The target is a STAS domain protein from Roseovarius: MTKKLPLTGDLKIASADDLAQQLNTALTNGDVTLCTKKLVSIDAASLQVLLSAFKTAQGLAHRFAVDMPSGSVLETALDRIALLPLAVVENGVLVGINSVQTRQVAA

The starting antibody Fv, numbered sequentially along each chain, is: VH: EVQLVESGGGLVQPGGSLRLSCAASGFTFSFAWMNWVRQAPGKGLEWVGQILKYGSFYTTHYAESVKGRFTISRDDSKNSLYLQMNSLKTEDTAVYYCAREDIYEDYAIDYWGQGTTVTVSS VL: DIVMTQTPLSLSVTPGQPASISCKSSQSLEPGEGYSFLNWVLQKPGQSPQRLIYEASNRASGVPDRFSGSGSGTDFTLKISRVEAEDVGVYYCMQTLEGPTFGQGTKLEIK

A model of the two together, with the target as the first chain:
Amino acid sequence: MTKKLPLTGDLKIASADDLAQQLNTALTNGDVTLCTKKLVSIDAASLQVLLSAFKTAQGLAHRFAVDMPSGSVLETALDRIALLPLAVVENGVLVGINSVQTRQVAA
Amino acid sequence: EVQLVESGGGLVQPGGSLRLSCAASGFTFSFAWMNWVRQAPGKGLEWVGQILKYGSFYTTHYAESVKGRFTISRDDSKNSLYLQMNSLKTEDTAVYYCAREDIYEDYAIDYWGQGTTVTVSS
Amino acid sequence: DIVMTQTPLSLSVTPGQPASISCKSSQSLEPGEGYSFLNWVLQKPGQSPQRLIYEASNRASGVPDRFSGSGSGTDFTLKISRVEAEDVGVYYCMQTLEGPTFGQGTKLEIK
């Protein structure tokens, strides 16, 4: 069964742990689609949590997708950290990211 | 203009099989989330199942009442959605609608076809 | 599955008078903040269903402003401020949080 999960407002470093817990809980229960229409901003920490959820979903044998239409807040955020070329996008839906787990950007 | 046109309905005996089609136009079908919804005579709407896109894979989900008997599939090169119905019962008598689900803005069923009628009777 | 319960199942209304339809879900349709996965659908006599309200309170394109939706969590309401003859049909609430499910429907008739 697929469940929709909205992301809204400003996702900052203080919300990253809550986001991670929310995603882990949802993915344990089934397939998840994130709805980002009302997302205003997302920082790098929250973005990394979102991207790591693709690995979590794979390990739980559940599907994970994130809406990411052209010009969206999420697309812009990926571009700012130079990850947009690695994004696997189908018709405005982010369905994976290539090679993210093999390299980390040092702080 | 978005259009959804169902076909393939008819009269079939219990235990028989029937395949419904839904021809889609006016949108990018290959990325659309699609649903089948049915309505028995004089009754309300009942969700039958859906076919969703996750990357290069499609995932199907079904109502418990049809699980194991019905199979949803699609052919994106033909902009077509299908419902294969096996082991039909009189309770499956209904008008069958295909319906598009918007996943970007409204997160709702935004377009419905005209329906095709299936009658399961001796 | 998420069970949707509508009341009343039937309404007979004098033209120009208001109508109100209640919908309750077996679990919250707001899994996080900021979005309600509750929708209203209208099926006019002899027609296919059509979208009426999404996100609990947003009217679909072309829906007159006499229709309004409200509610949150598990309790939702559709109101028609002044019923017109063209409003006859069956109204369904529908959740899209997961695989869609529908209320039983409310038949609206003109008295």

Every structure and outcome here reflects a computed view of the interface, not a laboratory measurement.

Following VH I103L, the antibody is predicted to bind about as strongly as before. Isoleucine only grazes target Asp67 and Val93, and leucine grazes Asp67 alone, so little seems to be at stake. The starting design remains the best design so far.

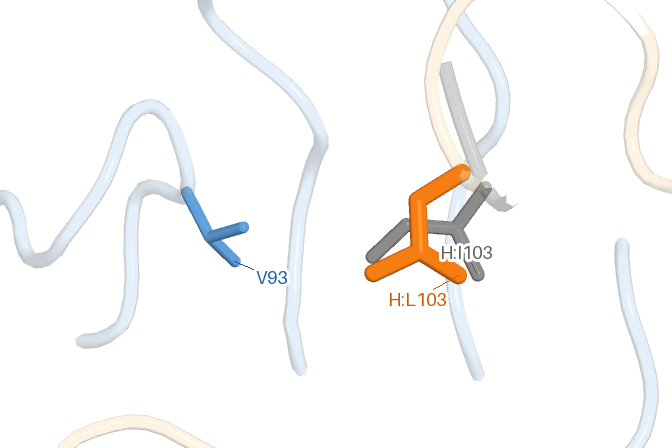
VH I103L near target Val93, with the old side chain in gray, the new one in orange and target residues in blue. The close-ups each come from a single predicted structure, whose polar contacts are dashed; a bond that most other predictions lack is treated as absent in the text.

With VH Y54L + VH Y104E + VL F37L, the antibody is expected to rank below the best design so far. Leucine at VH 54 loses the tyrosine's hydrogen bonds to target Thr2 and Thr33, and glutamate at VH 104 gives up the target's Asn91–Val93 segment. At VL 37, leucine still meets target Lys4 but no longer Pro6 or Cys35. The broader aromatic ring may suit that patch better, although no swap is isolated here.

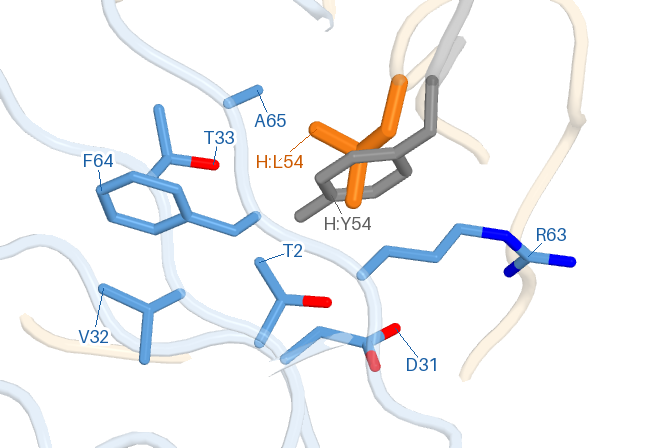
VH Y54L among target residues including Thr2, Asp31, Thr33 and Arg63.

The binding prediction for VH A32Y + VH L52E + VH I103L is essentially no change. VH 32 has no stable target contact in either form, and VH 103 stays peripheral. VH Glu52 adds a hydrogen bond to target Thr2 but brings its negative charge near target Asp31, and the two effects may cancel.

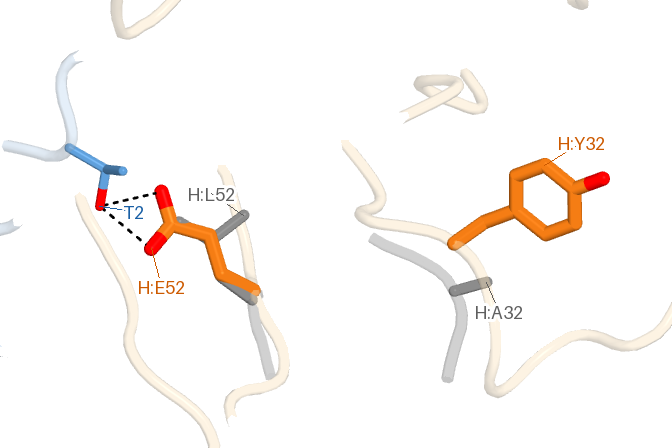
VH L52E + VH A32Y, shown with target Thr2.

Following VH Y107F + VL E33L + VL E98R, modelled binding is far weaker. No reliable complex emerges, so only the original contacts can be described. VH Tyr107 hydrogen-bonds to target Asp67 and lies against Lys4, Cys35 and Lys37, while VL Glu33 and Glu98 meet target Thr8 and Met1, respectively. Removing two acids and adding an arginine may be unfavorable opposite this lysine-rich surface.

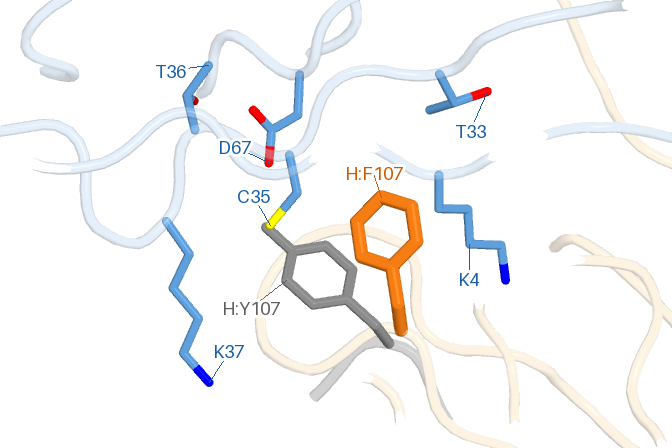
VH Y107F with target residues including Lys4, Cys35, Lys37 and Asp67.

With VH Y104K, the antibody is predicted to rank alongside the best design so far. The tyrosine bonds to the backbone of target Asn91 and rests on Gly92 and Val93, whereas lysine both touches and hydrogen-bonds to Asn91. An aromatic ring therefore appears dispensable here.

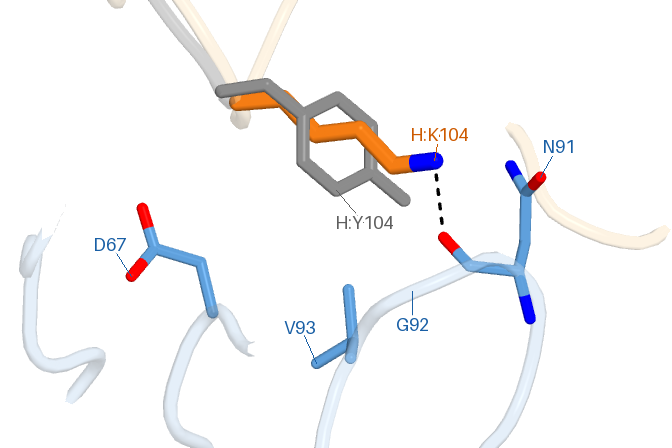
VH Y104K with target Asp67, Asn91, Gly92 and Val93.

For VH F31D + VH E101D + VL E98R, the computed result is a loss in binding. The antibody settles into a different orientation, in which VH 31 leaves target Asn91, the acid at VH 101 pairs with target Lys38 instead of Lys4, and VL 98 trades target Met1 for a salt bridge to Asp10. The new ion pairs apparently do not compensate for the original arrangement.

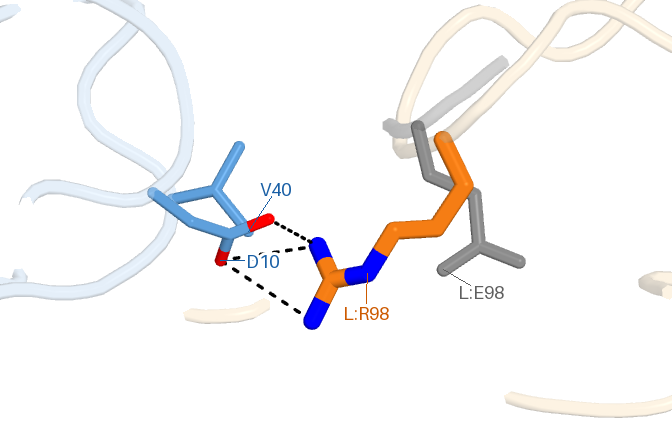
VL E98R with target Asp10 and Val40, the old binder superimposed on the new pose.

After VH F31L + VH E101D + VH I103Y, the antibody is expected to bind more weakly. VH Leu31 contacts target Glu90 and Asn91, and VH Tyr103 gains packing against target Thr33 and Val93. However, VH Asp101, one methylene shorter than glutamate, loses the salt bridge to target Lys4. Both rounds containing this aspartate lose that bridge, which suggests that reach matters, though neither tests it alone.

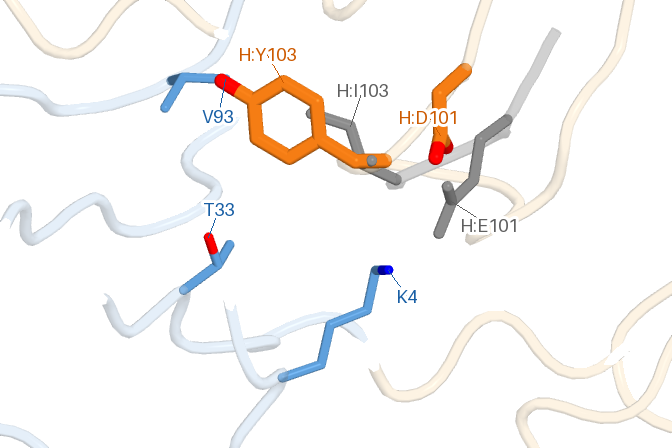
VH I103Y + VH E101D with target Lys4, Thr33 and Val93.

With VH K53E + VH E105K + VL G99V, predicted binding falls far below that of the best design so far. The variant cannot be placed on the target with confidence. Originally, VH Lys53 pairs with target Glu90, the backbone of VH Glu105 bonds to target Lys37, and VL Gly99 skims target Thr2. Both charge reversals could set like charges together, and valine may crowd a site suited to glycine.

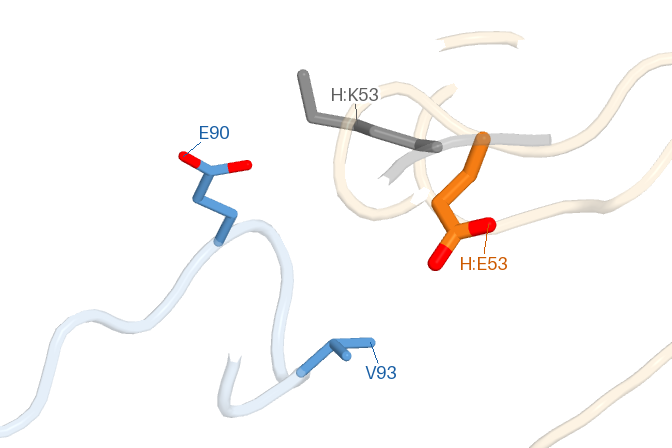
VH K53E with target Glu90 and Val93.

The binding prediction for VH Y107F alone is a loss. Phenylalanine still lies against target Cys35 and Lys37, but the hydrogen bond to Asp67 and the contact with Lys4 disappear. Since the swap removes only a hydroxyl, that group probably helps anchor the ring among its polar neighbors.

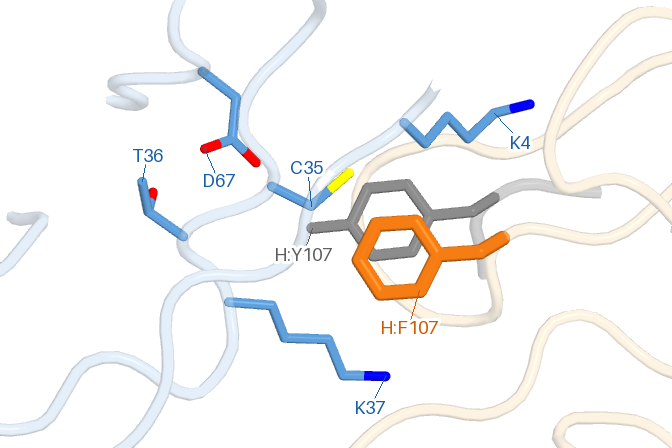
VH Y107F with target Lys4, Cys35, Thr36, Lys37 and Asp67.

Following VH L52H + VL Y35H + VL E55D, modelled binding is about as strong as before. VH His52 adds a hydrogen bond to target Thr2, and VL His35 keeps target Pro6 while releasing Lys38. The shorter VL Asp55 loses the salt bridges to target Lys37 and Lys38. Either those bridges contribute little or another change offsets their loss.

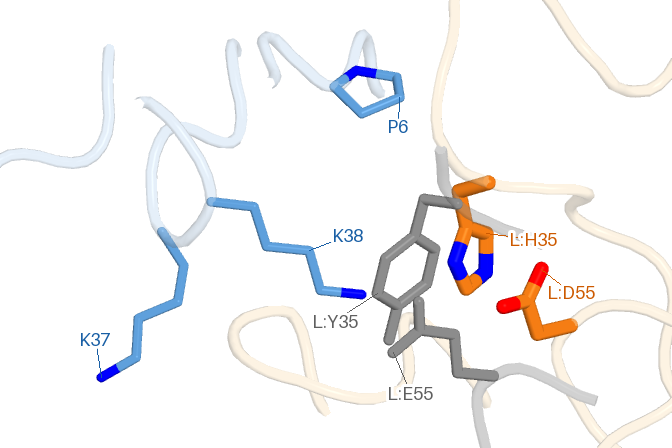
VL Y35H + VL E55D with target Pro6, Lys37 and Lys38.

With VH E101Q + VL G34E + VL L97F, the antibody is expected to rank far below the best design so far. No dependable bound structure is obtained. Glutamine lacks the charge with which VH Glu101 holds target Lys4, and the other swaps alter residues whose backbones bond to the target, VL Gly34 to Lys38 and VL Leu97 to Lys4. Disruption around target Lys4 is plausible, but the three effects cannot be separated.

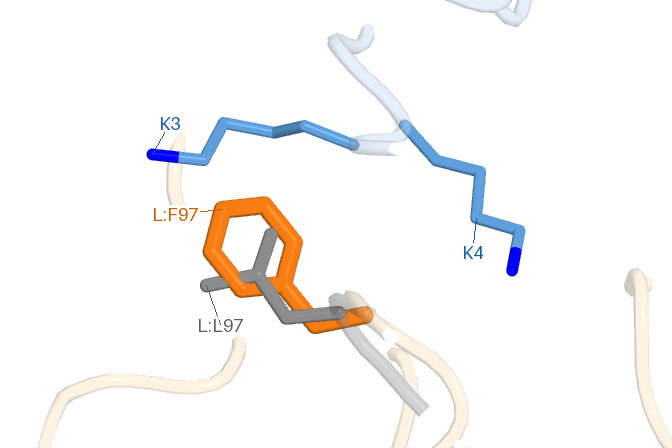
VL L97F with target Lys3 and Lys4.

For VH F31N, the computed result is no appreciable change in binding. Asparagine preserves the phenylalanine's contact with target Asn91 and adds a hydrogen bond to it. This loop residue seems to accept either an amide or a ring as its neighbor.

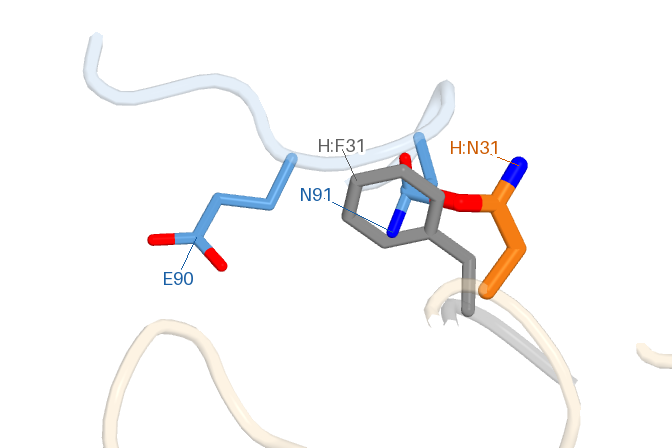
VH F31N with target Glu90 and Asn91.

Following VL G32E, the antibody is predicted to bind more weakly. Glycine only brushes target Pro6, whereas glutamate presses against Pro6 and Thr8 and hydrogen-bonds to the latter. Meanwhile, the neighboring VL Glu33 loses its backbone bond to target Thr8. Glycine may permit a loop shape worth more than the added contacts. The starting design is still the best design so far.

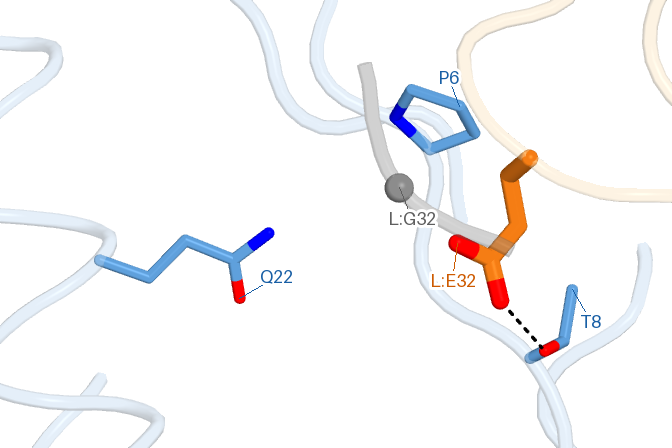
VL G32E with target Pro6, Thr8 and Gln22.

With VL G34W + VL F37D + VL E55W, predicted binding ranks far below that of the best design so far. The modelled complex is too uncertain to interpret. In the parent, VL Gly34 and Glu55 both engage target Lys38, and VL Phe37 covers target Lys4, Pro6 and Cys35. Two bulky tryptophans could obstruct this region, while aspartate would remove its nonpolar cover.

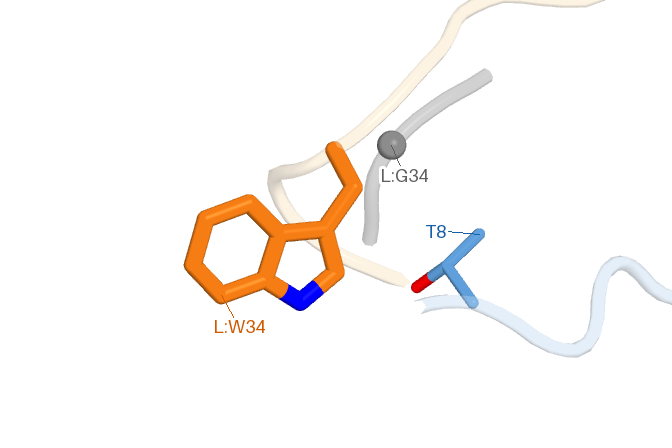
VL G34W with target Thr8, the variant superimposed on the earlier design's pose.

The binding prediction for VH Y54Q is a gain. Tyrosine hydrogen-bonds to target Thr2 and Thr33 and lies along Arg63–Ala65, yet glutamine merely grazes Glu90 and Asn91, so its own contacts do not explain the result. Elsewhere, VH Lys53 exchanges its salt bridge to target Glu90 for a bond to the Asn91 backbone, VH Phe57 reaches target Val95, and VH His61 bonds to the backbone of target Thr2. Removing the ring may let the region settle more favorably. This swap is carried forward into the new best design so far.

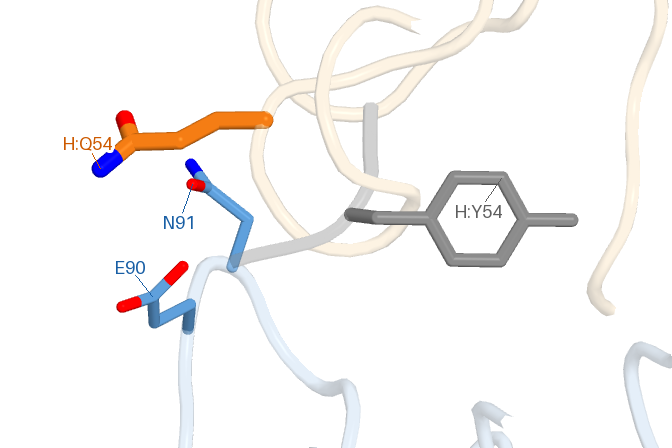
VH Y54Q with target Glu90 and Asn91, the old binder superimposed on the new pose.

Following VH F57S + VH Y104E + VL L97Y on that background, the antibody is predicted to bind more strongly. VL Tyr97 retains the backbone bond to target Lys4 and adds packing against Lys3 and Lys4, whose long aliphatic stems can suit an aromatic ring. VH Ser57 keeps target Arg63 but leaves Val95. VH Glu104 stays against target Pro69, loses the bond to Asn91 and sits near the like-charged Asp67, while the adjacent VH Ile103 now meets target Lys4 and Thr33. Closer packing around Lys4 may outweigh that repulsion, although no single swap can be credited. All three are kept.

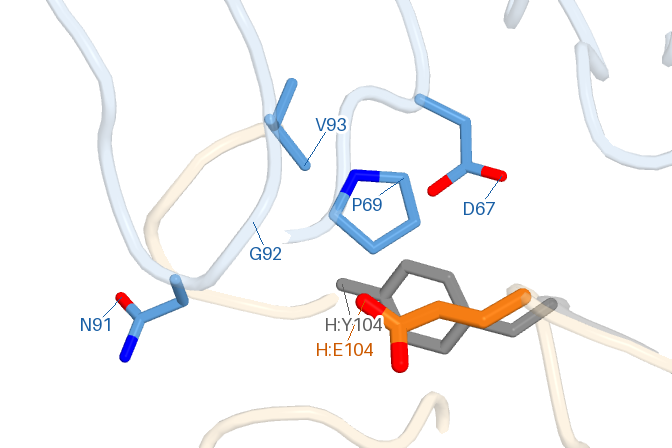
VH Y104E with target Asp67, Pro69, Asn91, Gly92 and Val93.

The best design overall carries VH Y54Q + VH F57S + VH Y104E + VL L97Y. Its interface is confidently modelled, and its predicted binding ranks far above that of the start.

Its sequence is: VH: EVQLVESGGGLVQPGGSLRLSCAASGFTFSFAWMNWVRQAPGKGLEWVGQILKQGSSYTTHYAESVKGRFTISRDDSKNSLYLQMNSLKTEDTAVYYCAREDIEEDYAIDYWGQGTTVTVSS VL: DIVMTQTPLSLSVTPGQPASISCKSSQSLEPGEGYSFLNWVLQKPGQSPQRLIYEASNRASGVPDRFSGSGSGTDFTLKISRVEAEDVGVYYCMQTYEGPTFGQGTKLEIK

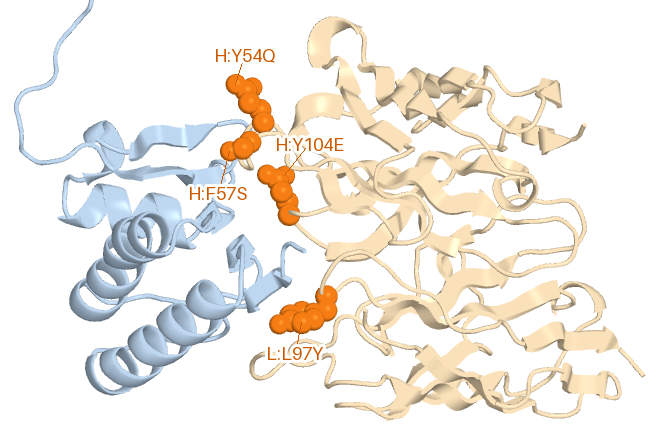
The whole final complex, with the target in pale blue, the binder in pale orange and side chains that differ from the start as orange spheres.

The predictions favor a binder that encloses the target's Lys3–Pro6 strand, especially Lys4. Glutamate at VH 101 supplies the salt bridge, the backbones of VL 96 and 97 supply hydrogen bonds, and aromatic rings at VL 37, VL 97 and VH 107 pack around the lysine. Single swaps give the firmest guidance, favoring tyrosine over phenylalanine at VH 107, glycine over glutamate at VL 32, and glutamine over tyrosine at VH 54. VH 31, 52 and 104 appear more tolerant, and VH 103 accepts leucine as well as isoleucine.

The combined swaps argue, less decisively, against shortening or neutralizing VH Glu101, removing the ring at VL 37, enlarging VL Gly34, or reversing the charges at VH 53, VH 105 and VL 98. Extra contacts alone do not reliably improve predicted binding, so a swap is best judged by its effect on neighboring loops and on the hold around target Lys4.